Mutating a nanobody against an Aliiruegeria monooxygenase

The target is an antibiotic biosynthesis monooxygenase from Aliiruegeria.

Target sequence: MKPPVYSLVDFKVRTEKLGYARRRMRKAEQFARSKPGVLQFHFLQDHADPTVFTGYGIFASNDDLDSYRSSMQEMSENDSEFNDMLDPKLPMSVRVLDRI

Starting nanobody: QVQLVESGGGLVQVGGSLRLSCVVSGSIFLFANVGWYRQAPGKRREMVADIKVNGRTNYAGSVKGRFTISRDNAKKTSYLQMNNVKPEDTGVYYCRLGFGRTYWGQGTQVTVSS

The predicted pose of the binder on its target:
């Protein structure tokens, strides 16, 4: 039995897009949780800066993480408003983590 | 700011091999499909190969069996291994990222000589 894989994805949303972003992230969260090998997934909003978000996920394997990312790519493929919501002042960052 | 930098182009003899690299400067790479395209003088830019986020690949018929696309997520890099090159493989090679929008590199020249 292999240990699960943890992922943190930080990003910033343009202030004027916060309403859209919260609705979009709720849908994306439900979608992620429906996928095989997604053990836990939350979109979290930074306590101090409401424009900063973290996608927190726990996956059964690296293959499941890759499948999840592929699904997110497909979900974003024709969604120009999703791309427009991202604020480049904090570029997307990703950490893949192992439990100690 | 996402930047794509292709490298590895140059002069190669017919039947030879060359490996192209596309280095991406942002974590968006981890969520993006990667494509390699080429353009010969006077022709349209055409797809050569692509690799999905999950590692599945697709090739143009003209390069199938000779070219191999790969990705290294740790290095945020895609490779195009070109084997048994032909004169018709000459052109500028571009990498493309797709996630929400399309990002293009500046290209690297490949010239096949006899």
């Amino acid at each position: 039995m292999k240990p699960p894989v943890y992922s943190l994805v930080d990003f910033k949303v343009r202030t004027e897009k916060l309403g859209y972003a919260r609705r979009r992230m709720r849908k994306a969260e439900q979608f992620a949780r429906s996928k095989p090998g997604v053990l836990q997934f939350h979109f979290l909003q930074d306590h101090a800066d409401p424009t900063v978000f973290t996608g927190y996920g726990i996956f059964a394997s690296n293959d499941d993480l890759d499948s999840y990312r592929s699904s997110m790519q497909e979900m974003s493929e024709n969604d120009s408003e999703f791309n427009d919501m991202l604020d480049p002042k904090l570029p997307m960052s990703v950490r893949v983590l192992d439990r100690i | 700011q996402v930047q794509l930098v292709e490298s590895g182009g140059g002069l190669v003899q017919v039947g030879g091999s060359l490996r192209l690299s596309c280095v991406v400067s942002g974590s968006i790479f981890l969520f993006a499909n990667v494509g390699w395209y080429r353009q010969a003088p006077g022709k349209r830019r055409e797809m050569v190969a692509d690799i999905k986020v999950n590692g599945r690949t697709n090739y143009a018929g003209s390069v199938k069996g000779r070219f191999t696309i790969s990705r290294d997520n740790a290095k945020k890099t895609s490779y195009l291994q070109m084997n048994n090159v032909k004169p018709e493989d000459t052109g500028v090679y571009y990498c493309r990222l797709g996630f929400g929008r399309t990002y293009w590199g500046q290209g690297t020249q490949v010239t096949v000589s006899s």

The site on the target combines helical residues, including Asp66, Arg69, Ser70, Met72, Gln73, Ser76, Phe82 and Asn83, with strand residues Val9, Ser93 and Val94 and loop residues such as Met92. Numbering is sequential along each chain and follows no antibody scheme. All structures and binding effects here are computed predictions, not measurements.

Each step mutates the working design, the best nanobody so far. Mutated residues always belong to the binder, and the residues they touch belong to the target.

What happens if Phe31 goes to Tyr and Gly100 to Arg? Phe31, in CDR1, packs against Val9, Arg69, Met72 and Met92, while Gly100, in CDR3, grazes Ser76, Glu77 and Asn83.

Result: Predicted affinity is lower, and no reliable pose emerges. A hydroxyl may be unwelcome among largely nonpolar neighbours, or arginine may crowd CDR3; this step cannot separate the two.

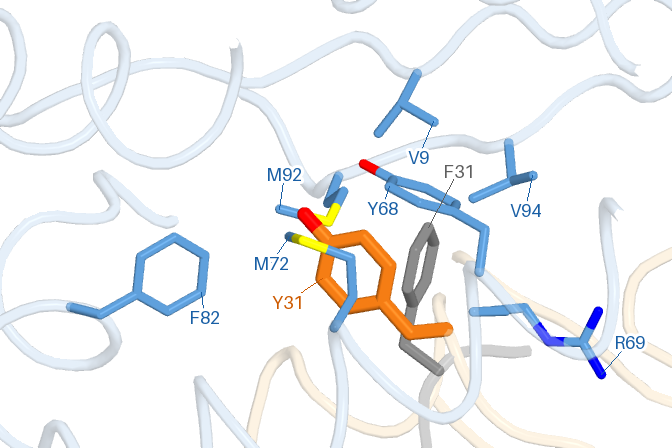
Phe31 to Tyr, with the old side chain gray, the new one orange and target residues, including Val9, Met72 and Met92, blue. Dashes in these pictures mark polar contacts in a single prediction; a bond that most other predictions lack is treated as absent in the text.

How about Ser27 to Val with Leu30 to Asn? Both sit in CDR1, Ser27 against Ser93 and Val94, and Leu30 against Arg69 and Val94.

Result: The pair has lower predicted affinity and cannot be placed with confidence. Losing leucine's nonpolar contact is one possible cause, though the valine could also be responsible.

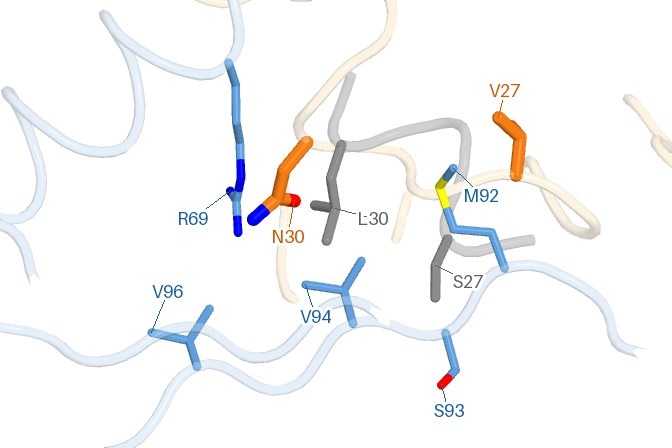
Ser27 to Val and Leu30 to Asn, overlaid on the earlier pose near target Arg69, Ser93 and Val94.

What does Val53 to Ala do? This CDR2 valine rests on the helix at Arg69, Ser70 and Gln73.

Result: Predicted affinity comes out lower, with the binding geometry uncertain. Alanine is two methyl groups smaller and, in this design, may leave the helix less well covered.

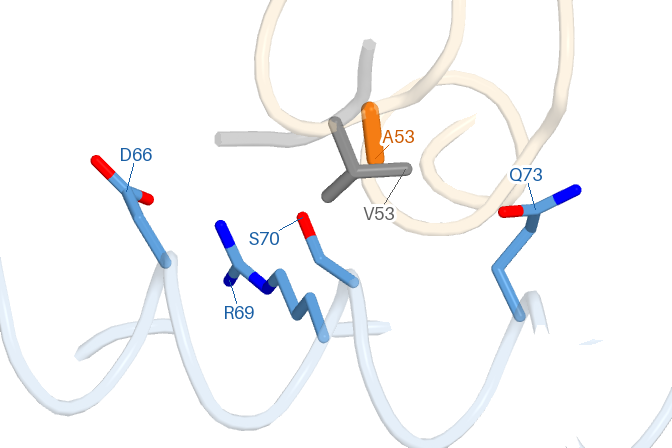
Val53 to Ala beside target Arg69, Ser70 and Gln73.

What follows from Leu30 to Phe, at the position lying against Arg69 and Val94?

Result: The variant is lower in predicted affinity and lacks a dependable pose. Both side chains are hydrophobic, so the ring's size or shape is the likelier difficulty.

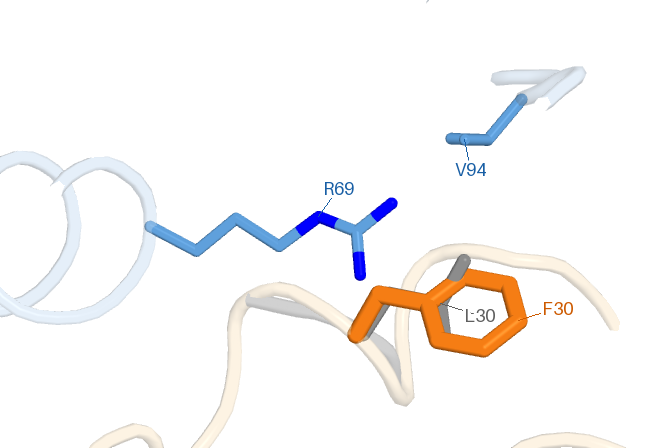
Leu30 to Phe, overlaid on the earlier pose near target Arg69 and Val94.

What if Asn33 goes to Leu and Phe99 to Thr? Asn33, in CDR1, hydrogen-bonds to Gln73, and Phe99, in CDR3, lies against Gln73, Ser76 and Phe82.

Result: Predicted affinity is lower, and the new contacts cannot be assigned. Leucine's side chain cannot hydrogen-bond and threonine offers much less surface than a ring, so either loss could matter.

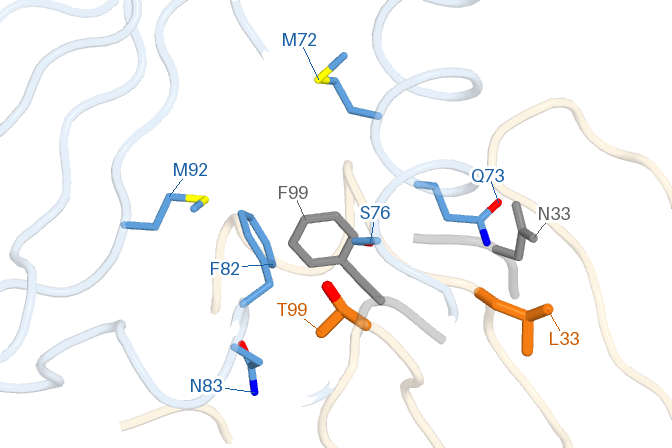
Asn33 to Leu and Phe99 to Thr, with target Gln73, Ser76 and Phe82.

How does Ile28 to Trp fare? This CDR1 isoleucine only brushes Met92.

Result: Tryptophan gives lower predicted affinity and no trustworthy placement. The light original contact does not explain this, though a bulky ring might disturb the loop.

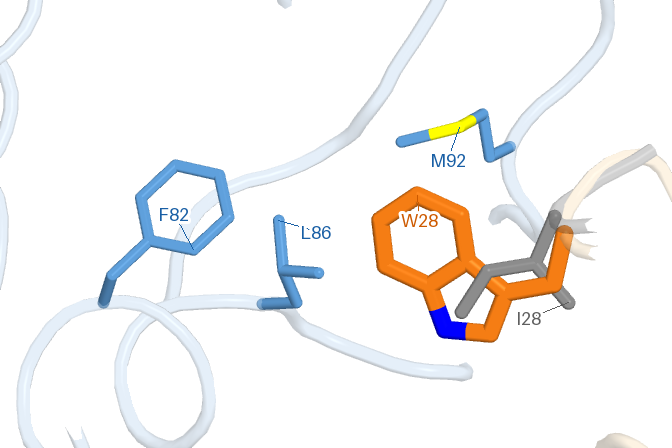
Ile28 to Trp, overlaid on the earlier pose near target Phe82, Leu86 and Met92.

What would you expect from Ala32 to Tyr with Gly98 to Ser? Ala32, in CDR1, just reaches Gln73, to which Gly98, in CDR3, makes a backbone hydrogen bond.

Result: Together they leave predicted affinity lower and the pose unresolved. Both mutations add bulk near Gln73, where there may be little room.

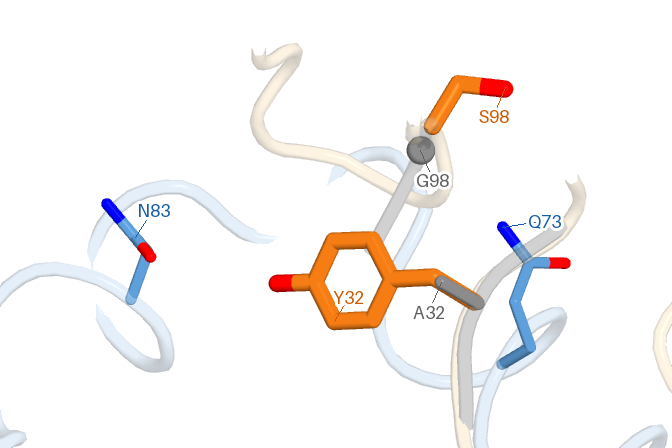
Ala32 to Tyr and Gly98 to Ser, overlaid on the earlier pose near target Gln73 and Asn83.

What about Gly55 to Arg, at a CDR2 position with no steady target contact?

Result: Predicted affinity is higher, and Arg55 enters the working design. It lightly touches Asp66, and the binder's Gly100 gains a backbone hydrogen bond to Ser76. Attraction between the positive arginine and negative aspartate plausibly helps, without sacrificing an existing contact.

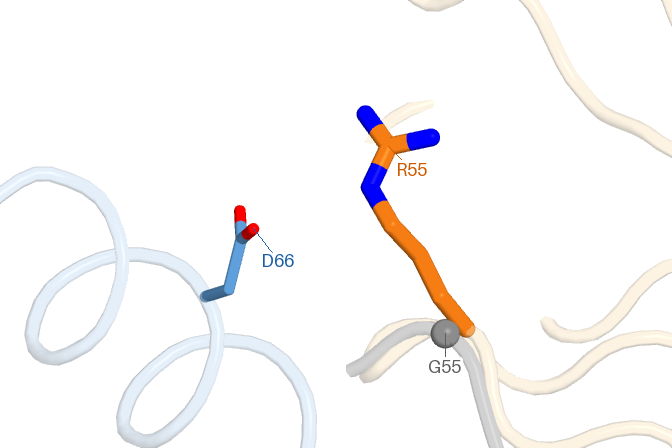
Gly55 to Arg beside target Asp66.

What comes of Val53 to Gln with Arg101 to Tyr? Val53 sits on Arg69, Ser70 and Gln73, while Arg101, in CDR3, leans on Asn83.

Result: Predicted affinity is far lower, with no convincing pose. The longer, polar glutamine may fit poorly against the helix, but the tyrosine's share is unknown.

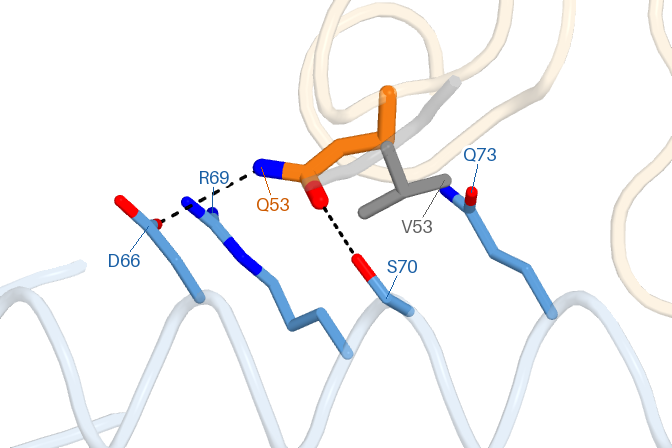
Val53 to Gln among target Arg69, Ser70 and Gln73.

How does the design respond to Leu30 to Glu, which puts a charge where leucine meets Arg69 and Val94?

Result: Its predicted affinity is lower. Glu30 keeps Val94 but loses Arg69, despite their opposite charges. Elsewhere in the binder, Ser27 shifts from Ser93 and Val94 to Pro91, Phe31 trades Arg69 for Val94, and Asn54 gains packing against Asp66. This rearrangement suggests that leucine's shape helps seat CDR1.

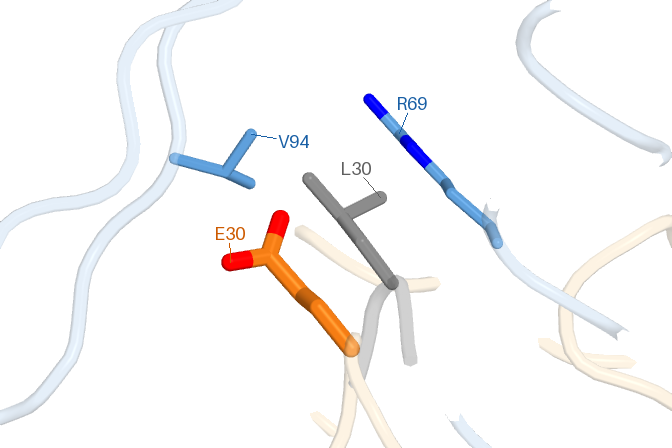
Leu30 to Glu beside target Arg69 and Val94.

What does Phe31 to Ser do, given the ring's place among Val9, Arg69, Met72 and Met92?

Result: Far lower predicted affinity follows, and the nanobody has no clear placement. A small polar side chain probably leaves this hydrophobic patch unfilled.

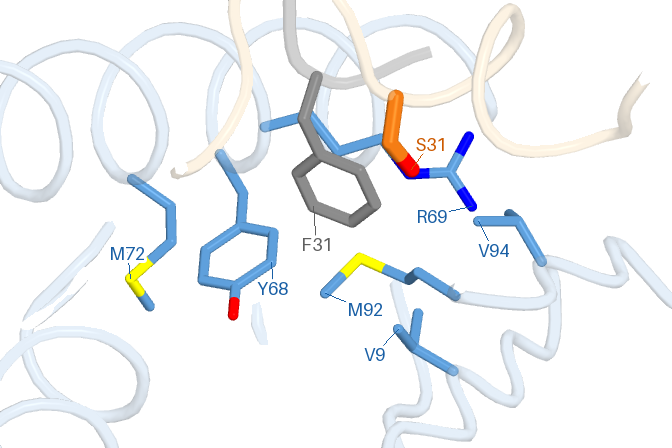
Phe31 to Ser among target Val9, Arg69, Met72 and Met92.

And Phe99 to Leu, where the CDR3 ring meets Gln73, Ser76 and Phe82?

Result: Predicted affinity is much lower, and the pose is uncertain. Leucine is still hydrophobic, which suggests that this position depends on the ring's reach or flat face.

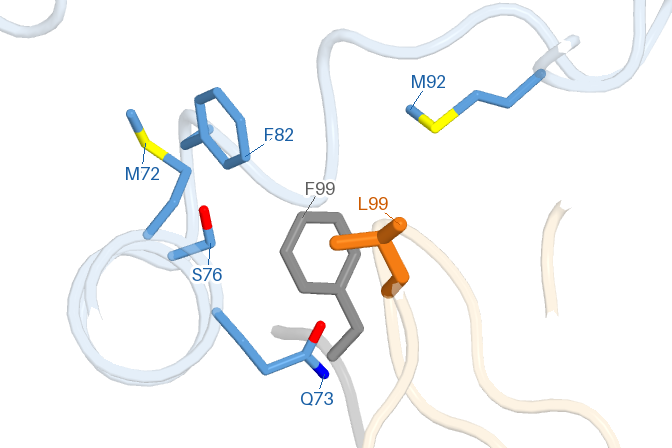
Phe99 to Leu among target Gln73, Ser76 and Phe82.

What happens with Asn54 to Ala? In the working design this CDR2 residue only skims Ser70.

Result: Predicted affinity is about the same, so Asn54 stays. Alanine lightly touches Asp66 and Ser70, and the amide seems to contribute little in this setting.

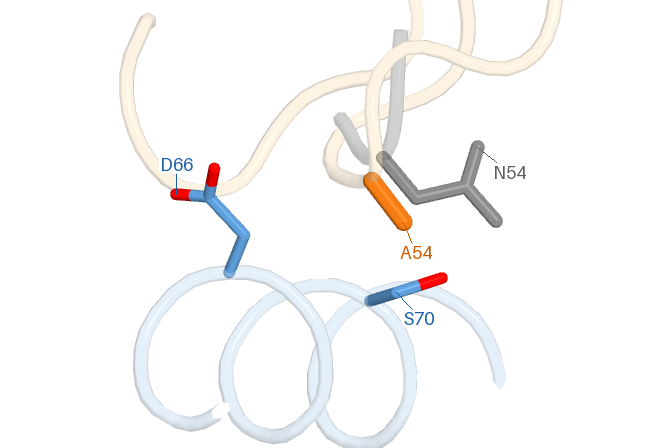
Asn54 to Ala beside target Asp66 and Ser70.

What if Arg55 goes back to Gly while Arg101 goes to Gly? The former brushes Asp66 and the latter rests on Asn83.

Result: Predicted affinity is essentially unchanged, and the working design keeps both arginines. Gly55 has no steady contact, and Gly101 grazes Glu77 and Asn83. The binder's Gly100 now bonds to Ser76 backbone to backbone, and its Tyr103 packs against Asn83. These CDR3 adjustments may offset the loss of Arg55.

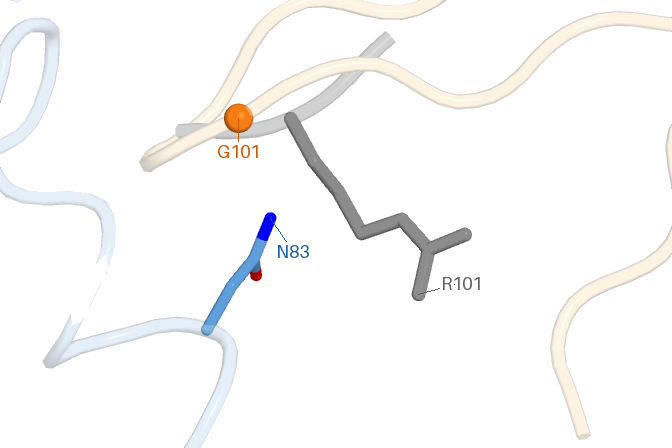
Arg101 to Gly beside target Asn83.

How about Asn33 to Phe with Gly100 to Arg? Asn33 hydrogen-bonds to Gln73, and the Gly100 backbone to Ser76.

Result: This pair is far lower in predicted affinity and yields no reliable complex. Either large side chain could disrupt a close polar contact with the helix.

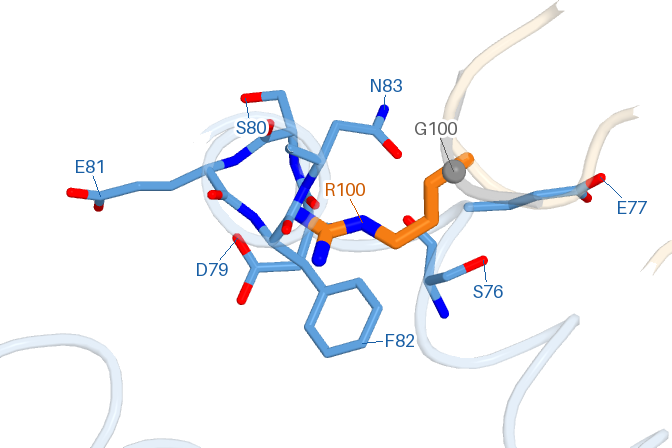
Gly100 to Arg, overlaid on the earlier pose near target Ser76, Glu77 and Asn83.

What follows from Phe31 to Asp with Phe99 to His? Phe31 contacts Val9, Arg69, Met72 and Met92, and Phe99 contacts Gln73, Ser76 and Phe82.

Result: Predicted affinity ends up much lower, without a settled pose. Burying a charge is generally costly and histidine is more polar than phenylalanine, so both patches may lose nonpolar packing.

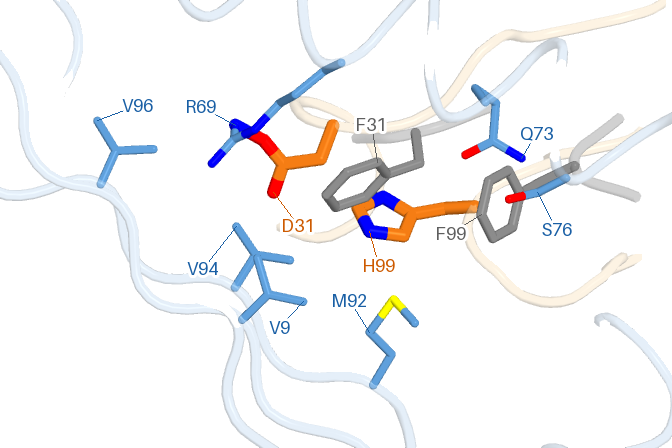
Phe31 to Asp and Phe99 to His, with target Val9, Arg69, Gln73 and Met92.

What would you expect from Ala32 to Val with Gly100 to Asp? Ala32 lightly meets Gln73, and Gly100 has its backbone bond to Ser76.

Result: Predicted affinity is far lower, and the contacts cannot be read with confidence. Valine may crowd Gln73, or the loop may need glycine's flexibility at position 100.

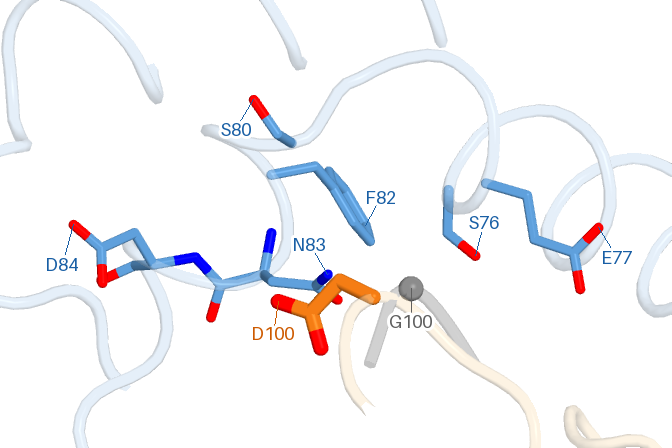
Gly100 to Asp, overlaid on the earlier pose near target Ser76, Glu77 and Asn83.

What comes of Val53 to Ala with Arg101 to Gly? Val53 lies against Arg69, Ser70 and Gln73, and Arg101 against Asn83.

Result: Predicted affinity is far higher, and both mutations join the working design. Ala53 packs against Arg69 and Ser70 and makes a backbone hydrogen bond to Ser70, while Gly101 only brushes Asn83. The binder's Asn54 gains packing on Ser70, but its Asn33 loses contact with Gln73 and its Gly100 loses the bond to Ser76.

Smaller side chains may let the nanobody settle differently on the helix. Yet Ala53 alone lowers predicted affinity in the starting design, and Gly101 is neutral when paired with the removal of Arg55, so the large gain appears to depend on the combination.

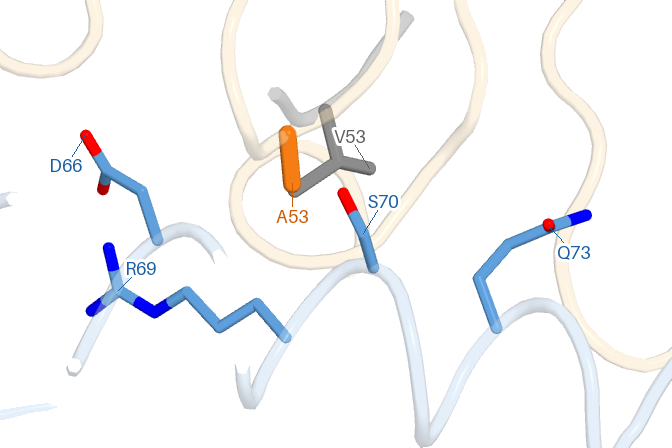
Val53 to Ala with target Asp66, Arg69, Ser70 and Gln73.

The best design overall carries Val53 to Ala, Gly55 to Arg and Arg101 to Gly. Its predicted affinity is far higher than the starting nanobody's, and its interface is modelled with confidence.

Final sequence: QVQLVESGGGLVQVGGSLRLSCVVSGSIFLFANVGWYRQAPGKRREMVADIKANRRTNYAGSVKGRFTISRDNAKKTSYLQMNNVKPEDTGVYYCRLGFGGTYWGQGTQVTVSS

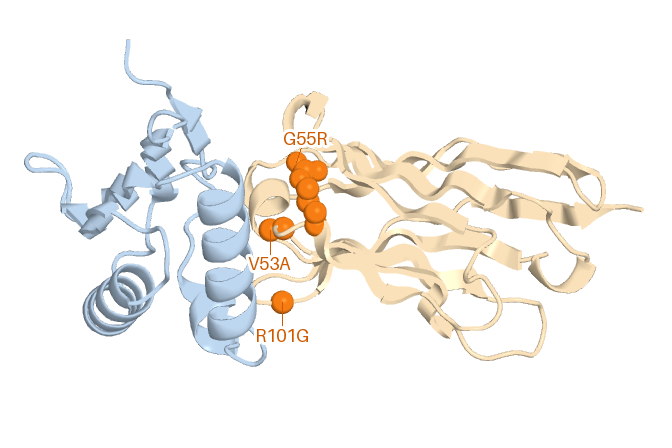
The whole final complex, with the target pale blue, the binder pale orange and side chains that differ from the start as orange spheres.

What, then, does this target want from a binder? The predictions favor phenylalanine at binder positions 31 and 99. In the final model, Phe31 lies against Val9, Tyr68, Arg69 and Met92, and Phe99 against Met72, Gln73, Ser76 and Phe82. They also favor leucine at 30, against Arg69 and Val94, over a ring or an acid. Nearby, the binder's Ser27 hydrogen-bonds to the Met92 backbone.

In CDR2, the predictions favor a small Ala53 when Arg55 and CDR3's Gly101 accompany it. Arg55 forms a salt bridge with target Asp66 in the final model, and the backbones of Ala53 and Asn54 bond to target Ser70. In CDR3, the Gly98 backbone bonds to target Gln73, while the Gly100 backbone and Tyr103 bond to target Asn83.

The predictions argue against shrinking either phenylalanine or making it polar, and against tryptophan at 28. Added bulk at 32, 33, 98 and 100 also looks unfavorable, although that evidence comes only from paired mutations.